Sequence changes in a nanobody designed against a DUF4325 protein

The target was a DUF4325 domain-containing protein from Burkholderiales, with the sequence: MTSLFRVAVPERFKLATRPNGVEARNFVLQTLKDYDSIELDFMGAHLSPSFADECVGILCQILGWEAFKTRIRLANVSDDSKSLIRHVVGRRRAQLDATPASH

The starting nanobody, numbered sequentially rather than by an antibody scheme, was: EVQLVESGGGLVQPGRSLTLSCAASGFSIDLEVMGWYRQAPGKQRELVAAIYFDDTEYADSVKGRFTISRDNAKNSIYLQMNSLRPEDTALYYCALRRLSAGLDPDNAAIYWGQGTQVTVSS

Predicted starting complex, target first:
Amino acid sequence: MTSLFRVAVPERFKLATRPNGVEARNFVLQTLKDYDSIELDFMGAHLSPSFADECVGILCQILGWEAFKTRIRLANVSDDSKSLIRHVVGRRRAQLDATPASH
Amino acid sequence: EVQLVESGGGLVQPGRSLTLSCAASGFSIDLEVMGWYRQAPGKQRELVAAIYFDDTEYADSVKGRFTISRDNAKNSIYLQMNSLRPEDTALYYCALRRLSAGLDPDNAAIYWGQGTQVTVSS
């Protein structure tokens, strides 16, 4: 059996700036200690590029693609922000595949 | 509000090809996990193919013969079925699929189309 936590991201975090993206990512990582998966409900709100990269792109980099694919659900992303999220996730995946050295 | 409408099914001879289409409305398919499932009479519904970002998955029985694709501009997915066999006979469904279906099988918030029949016989 699997557990899912649902969060309305705009109700907890501002969706702009890099520091706010880091805070949202930290919340996700802490939540995943207690839940199998998390649903990030963006409620149709716009995400800045820096927030999207920190919250979602780097999240994928930390988790790796297989864990990101199975544990992170993205909901109600506005059409304008869908391409942005695809871009930041795609870039971080490519970096992960190309850099096997551990740090 | 979410709708998935399949088309392109039919009766074909073994070895022939078909292309199934699924038009989505009420949401953008971009960033969503989309898939094709099939159900033959007396059998369980099974995953045929799925697409998420640029990642695709296929059932072993169709690898090399079927190709899933997405056209975000048309808000549609497709299934190109080549080298069809009688065992491919089934009702084919387009589905909006949750990423964590294997992690959360009891929370299967999957939207289904009505299905399109594919019949492969001589």
């Amino acid at each position: 059996m699997t557990s899912l936590f649902r969060v309305a991201v705009p109700e907890r975090f501002k969706l702009a700036t890099r520091p706010n993206g880091v805070e949202a990512r930290n919340f996700v990582l802490q939540t995943l200690k207690d839940y199998d998966s998390i649903e990030l409900d963006f409620m149709g709100a716009h995400l800045s590029p820096s927030f999207a990269d920190e919250c979602v792109g780097i999240l994928c980099q930390i988790l790796g693609w297989e864990a990101f694919k199975t544990r992170i659900r993205l909901a109600n992303v506005s059409d304008d922000s869908k391409s942005l999220i695809r871009h930041v996730v795609g870039r971080r995946r490519a970096q992960l595949d190309a850099t096997p050295a551990s740090h | 509000e979410v709708q998935l409408v399949e088309s392109g099914g039919g009766l074909v001879q073994p070895g022939r090809s078909l292309t199934l289409s699924c038009a989505a409305s009420g949401f953008s398919i971009d960033l969503e996990v989309m898939g094709w499932y099939r159900q033959a009479p007396g059998k369980q519904r099974e995953l045929v193919a799925a697409i998420y970002f640029d990642d695709t998955e296929y059932a072993d029985s169709v690898k090399g013969r079927f190709t899933i694709s997405r056209d975000n501009a048309k808000n549609s997915i497709y299934l190109q079925m080549n080298s069809l066999r009688p065992e491919d006979t089934a009702l084919y469904y387009c589905a909006l699929r949750r990423l964590s279906a294997g992690l959360d099988p009891d929370n299967a918030a999957i939207y289904w189309g009505q299905g399109t029949q594919v019949t492969v016989s001589s």

All structures and binding effects described here were predicted by a model, and experiments might show otherwise.

The first variant combined Y to W at position 52 with N to L at position 107, and its affinity was estimated to be far lower than that of the starting design, which remained the reference (the best design so far). Binder Y52 in CDR2 had rested against target W65 and K69, whereas N107 in CDR3 had no stable contact. The variant could not be placed reliably on the target. The larger ring may have fitted poorly, but the two changes were not separated.

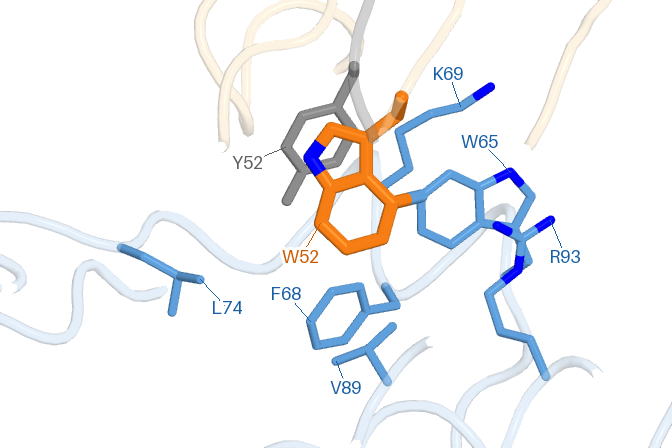
The change of Y to W at position 52, with the old side chain in gray, the new one in orange, and target residues including W65 and K69 in blue. The close-ups each come from a single predicted structure, whose polar contacts are dashed; the text goes by what most predictions agree on, which may be fewer bonds.

In the presence of S to T at position 100, predicted binding appeared essentially unaffected. This CDR3 serine had only grazed target R73. In a shifted pose, the threonine lay against target K82 and formed a backbone-to-backbone hydrogen bond with N76, but binder D54 lost its salt bridge to target R93. Gains and losses may have cancelled, and the change was not kept.

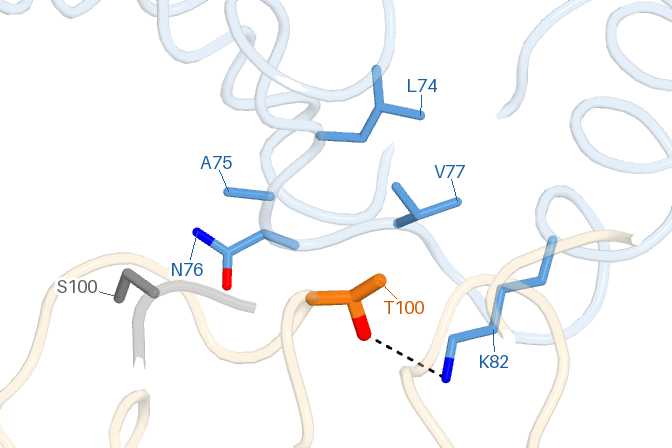
S to T at position 100, with the old binder overlaid on the new pose near target N76 and K82.

Following N to D at position 107, the nanobody was expected to bind about as tightly as the reference. Neither residue at this CDR3 position engaged the target steadily, so the added charge had no evident partner. The pose moved and the bridge from binder D54 to target R93 was again lost. The reference stayed the same.

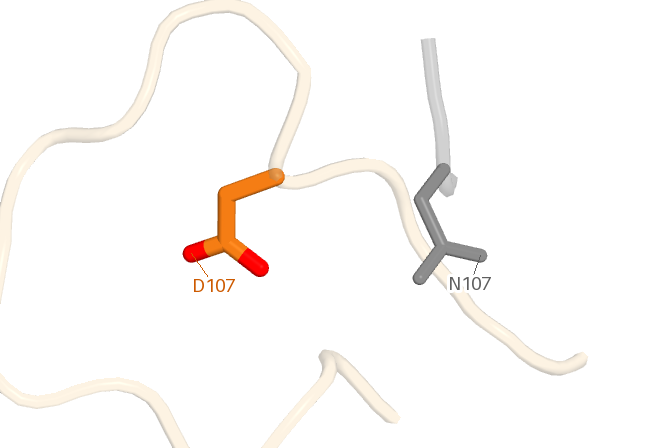
N to D at position 107, with the old binder overlaid on the new pose and no target residue close enough to draw.

Judged against the reference, L to W at position 31 conferred greatly diminished predicted binding and was discarded. The leucine, in CDR1, had nestled among target V77, K82, I85 and R86, where aliphatic residues and the hydrocarbon stems of basic side chains offered a nonpolar surface. With tryptophan, no dependable binding arrangement emerged, suggesting that the indole was too bulky for this site.

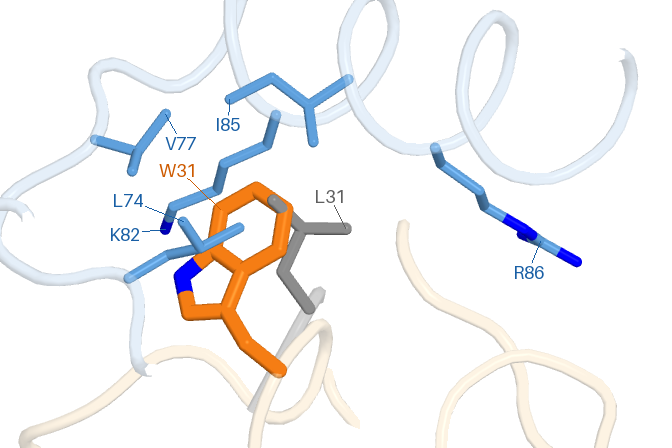
L to W at position 31, with target L74, V77, K82, I85 and R86.

The affinity of a variant carrying L to F at position 31 and L to P at position 99 was estimated to be far higher than that of the reference. Binder F31 kept the leucine's contacts and also reached target L74. In CDR3, where L99 had lacked a steady partner, P99 lay against target R73 and made a backbone hydrogen bond to S37.

The pose also shifted, creating salt bridges from binder D30 to target K82 and from binder E32 to target R73, while binder S28 exchanged its backbone hydrogen bond to target K82 for a side-chain one. The phenyl ring may have filled its site more fully, and proline may have stiffened CDR3, but this variant could not apportion the gain. Both changes were carried into the new reference.

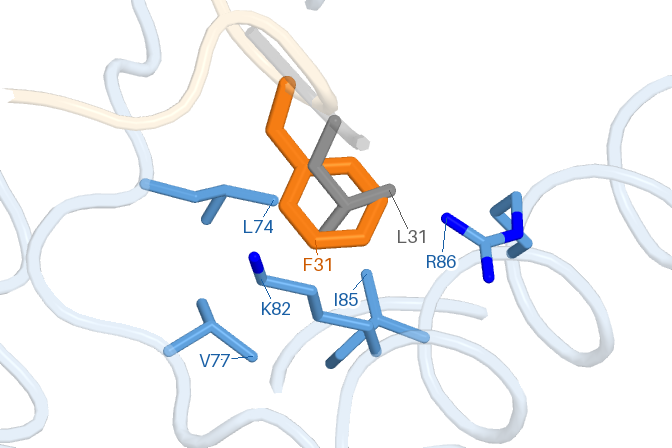
L to F at position 31, with target L74, V77, K82, I85 and R86.

With E to I at position 57, modelled binding appeared diminished. The CDR2 glutamate had been in marginal contact with target K69, and isoleucine made no lasting contact. Removing a negative charge near the lysine may have cost some attraction, although so faint a contact did not fully explain the result. Glutamate was retained.

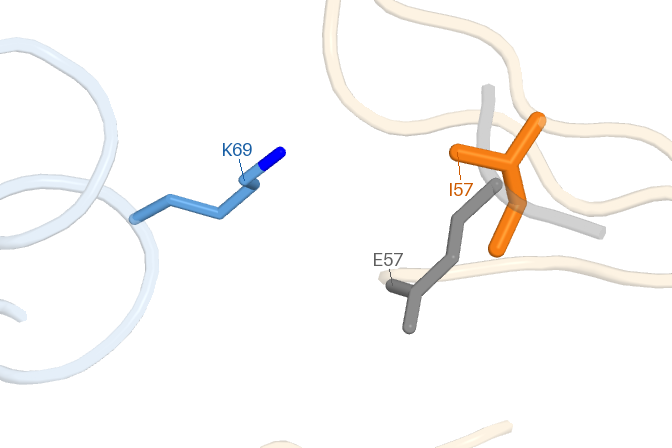
E to I at position 57, with target K69.

Following L to F at position 96, the nanobody was predicted to bind less tightly, and the change was dropped. Both side chains at this CDR3 position merely brushed target R73, so the ring added no real packing. Elsewhere, binder D55 lost its salt bridge to target K69, pointing to a possible indirect effect.

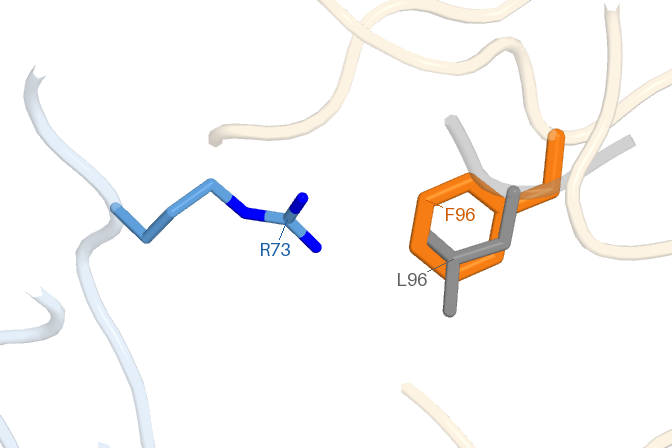
L to F at position 96, with target R73.

Relative to the reference, S to D at position 28 conferred improved predicted binding. In CDR1, the serine's hydrogen bond to target K82 gave way to a salt bridge with the same lysine. This pairing apparently outweighed both the like charge of nearby target D79 and the loss of the bridge from binder D55 to target K69. The variant became the reference.

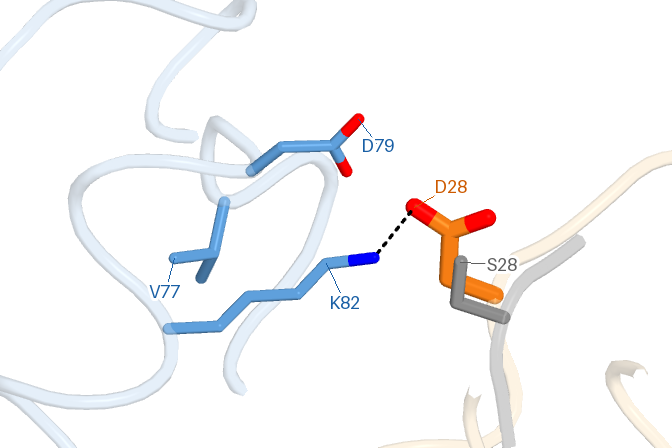
S to D at position 28, with target V77, D79 and K82.

For a variant with E to R at position 32 and Y to W at position 52, affinity was estimated to be far below that of the reference. Binder E32 had paired with target R73, and binder Y52 had leaned on target W65 and K69. No reliable pose was obtained after the changes. Charge repulsion and excess bulk were both plausible causes, and neither change was kept.

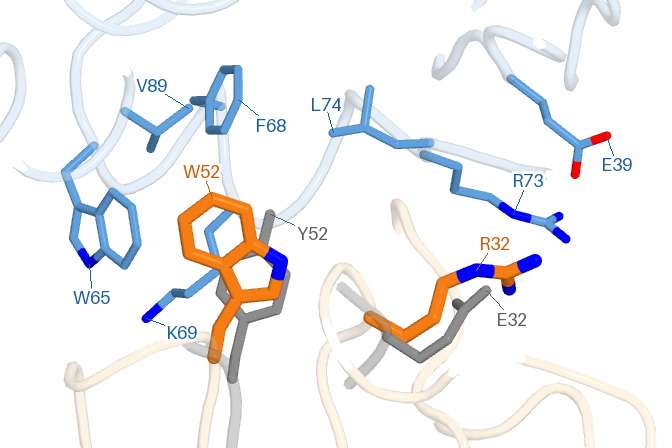
E to R at position 32 and Y to W at position 52, with target residues including W65, K69 and R73.

In the presence of F to W at position 31, computed binding appeared sharply diminished. Tryptophan touched the same target residues as phenylalanine (L74, V77, K82, I85 and R86), while binder D55 stopped packing against target W65. These contacts hardly accounted for so large a drop, but the result agreed with the earlier tryptophan variant at this position in suggesting a size or shape limit. Phenylalanine was retained.

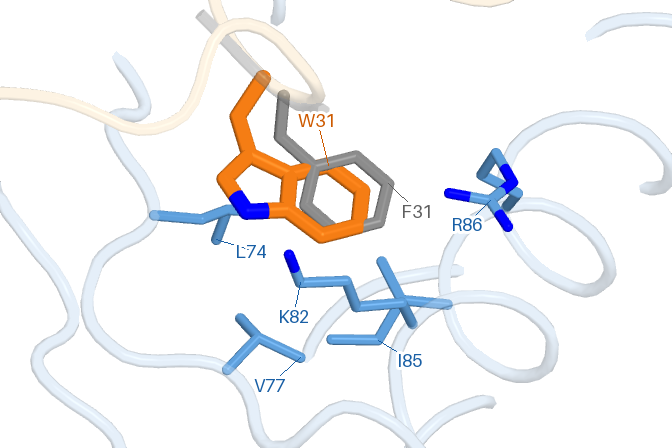
F to W at position 31, with target L74, V77, K82, I85 and R86.

After D to Q at position 55, the nanobody was expected to bind far less tightly. In the reference, this CDR2 aspartate lay against target W65 and R93, with a hydrogen bond to the former and a salt bridge to the latter. Glutamine preserved the interactions with W65 but lost those with R93. A neutral amide thus seemed a poor substitute for a carboxylate beside the arginine, and aspartate stayed.

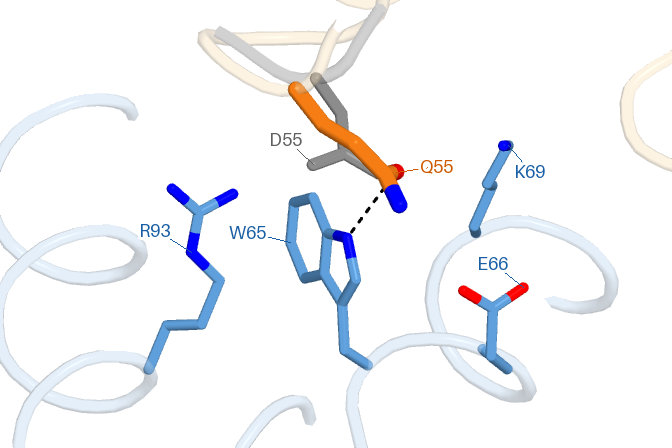
D to Q at position 55, with target W65, E66, K69 and R93.

Judged against the reference, F to N at position 31 conferred much weaker predicted binding and was rejected. Asparagine formed a hydrogen bond to the backbone of target L74 but gave up the ring's packing against L74, V77, K82, I85 and R86. Although binder D55 regained its bridge to target K69, polar gains apparently could not replace hydrophobic contact here.

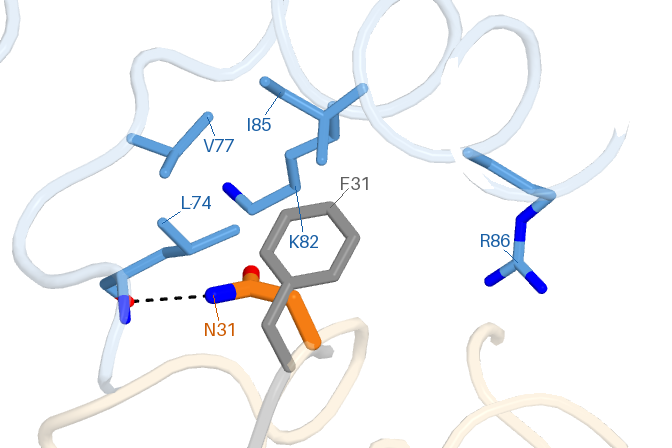
F to N at position 31, with target L74, V77, K82, I85 and R86.

The affinity of the variant with E to R at position 32 alone was estimated to be far lower than that of the reference. The salt bridge to target R73 was replaced by two neighbouring positive charges, a likely source of repulsion, even though binder R98 no longer sat close to that arginine. The reversal was therefore damaging without any change at position 52, and glutamate was kept.

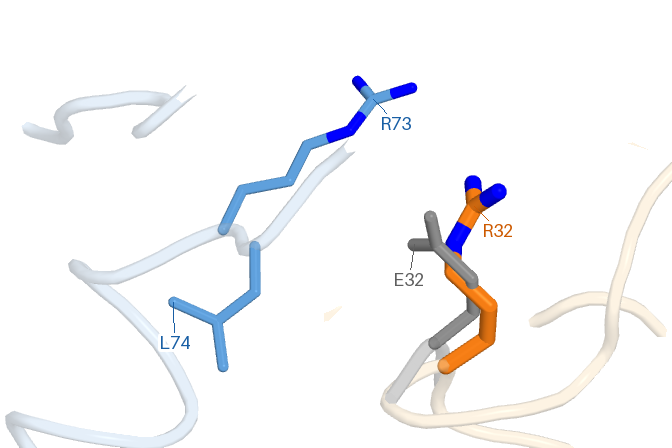
E to R at position 32, with target R73 and L74.

With V to Q at position 33, predicted binding appeared enhanced. The CDR1 valine had rested on target K69, whereas the longer, polar glutamine hydrogen-bonded to that residue's backbone. Salt bridges formed from binder D54 to target R93 and from binder D55 to target K69, and binder D104 gained a hydrogen bond to the backbone of target T2. Binder F53 lost contact with target R86, and binder R98 was no longer near the like charge of target R73. The benefit may have come from this wider adjustment as well as the new bond. This variant became the reference.

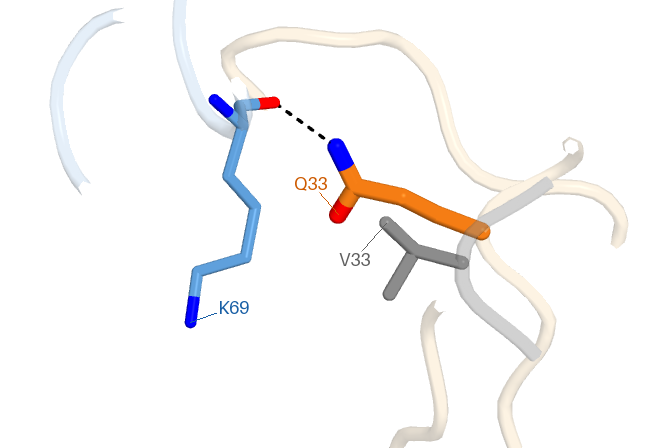
V to Q at position 33, with target K69.

Following D to W at position 54 and L to T at position 103, the nanobody was predicted to bind less tightly. In CDR2, tryptophan traded the salt bridge with target R93 for packing against V89 and G90. In CDR3, threonine lost the leucine's contact with target T70, while binder S100 and D104 disengaged from target T2, and binder I110 from target R73. Added packing by binder Q33 and F53 seemingly did not compensate. Neither change could be blamed individually, and neither was adopted.

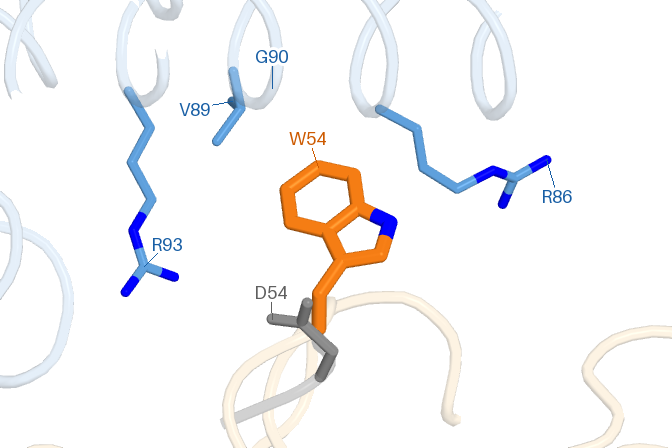
D to W at position 54, with target R86, V89, G90 and R93.

Compared with the reference, F to L at position 31 conferred little change in predicted binding. Leucine still contacted target V77, K82 and I85, and binder F53 picked up the contact with target R86 that leucine lacked. Binder D30 lost its bridge to target K82. Leucine thus seemed sufficient in this background, hinting that P99 had supplied much of the earlier joint gain, although proline was never tested alone. F31 remained in the reference.

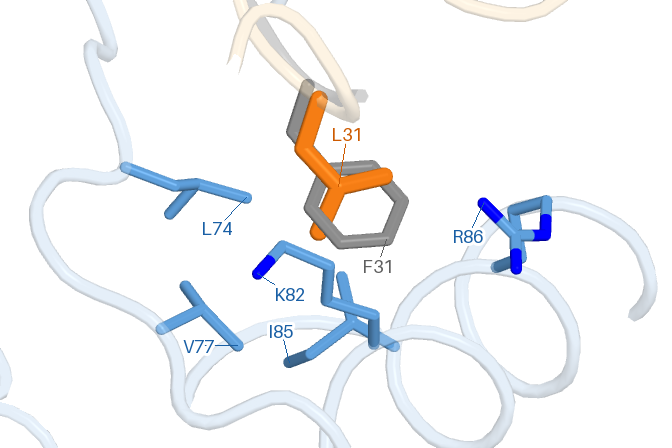
F to L at position 31, with target L74, V77, K82, I85 and R86.

With D to P at position 54 and L to K at position 103, affinity was estimated to be far lower than that of the reference. Proline only skimmed target R93, where aspartate had formed a salt bridge, and lysine did not maintain the leucine's contact with target T70. The links from binder D55 to target K69 and from binder D104 to target T2 also disappeared. Lost charge, an altered CDR2 backbone or looser CDR3 packing could each have contributed, and both changes were discarded.

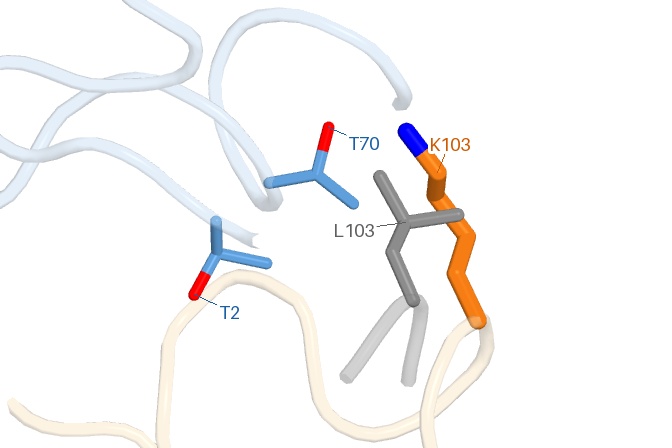
L to K at position 103, with target T2 and T70.

The best design overall carried S to D at position 28, L to F at position 31, V to Q at position 33 and L to P at position 99. It was predicted to bind far better than the starting nanobody, with a confidently modelled interface, and its sequence was: EVQLVESGGGLVQPGRSLTLSCAASGFDIDFEQMGWYRQAPGKQRELVAAIYFDDTEYADSVKGRFTISRDNAKNSIYLQMNSLRPEDTALYYCALRRPSAGLDPDNAAIYWGQGTQVTVSS

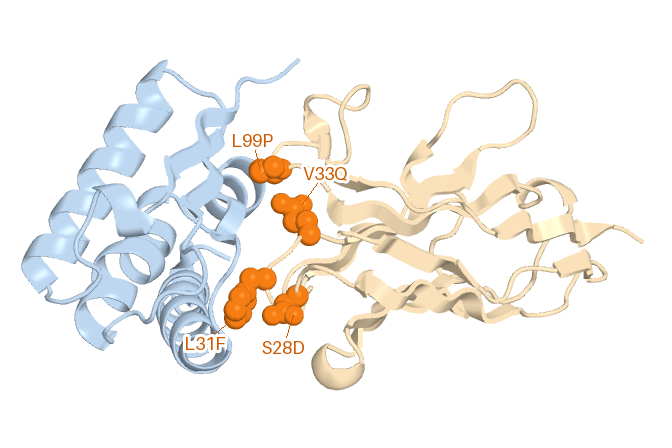
The final complex, with the target in pale blue, the binder in pale orange and the side chains that differ from the start as orange spheres.

Overall, the predictions favored a hydrophobic anchor flanked by acidic residues facing the target's basic side chains. Binder position 31 suited phenylalanine or leucine against target V77, K82 and I85. Around it, binder D28 and D30 paired with target K82, D30 also with target R86, and E32 with target R73, while glutamine was preferred to valine at binder position 33, where it reached the backbone of target K69. In CDR2, binder D54 and D55 engaged target R93, with D55 also bridging to target K69, and the binder aromatics Y52 and F53 covered target W65, K69 and V89. In CDR3, binder P99 packed against target S37 and R73, and binder L103 against target T70.

The predictions disfavored tryptophan or asparagine at binder position 31, arginine at 32 and glutamine at 55, and less strongly isoleucine at 57 and phenylalanine at 96. They also favored keeping binder Y52, D54 and L103, although that evidence came only from paired changes.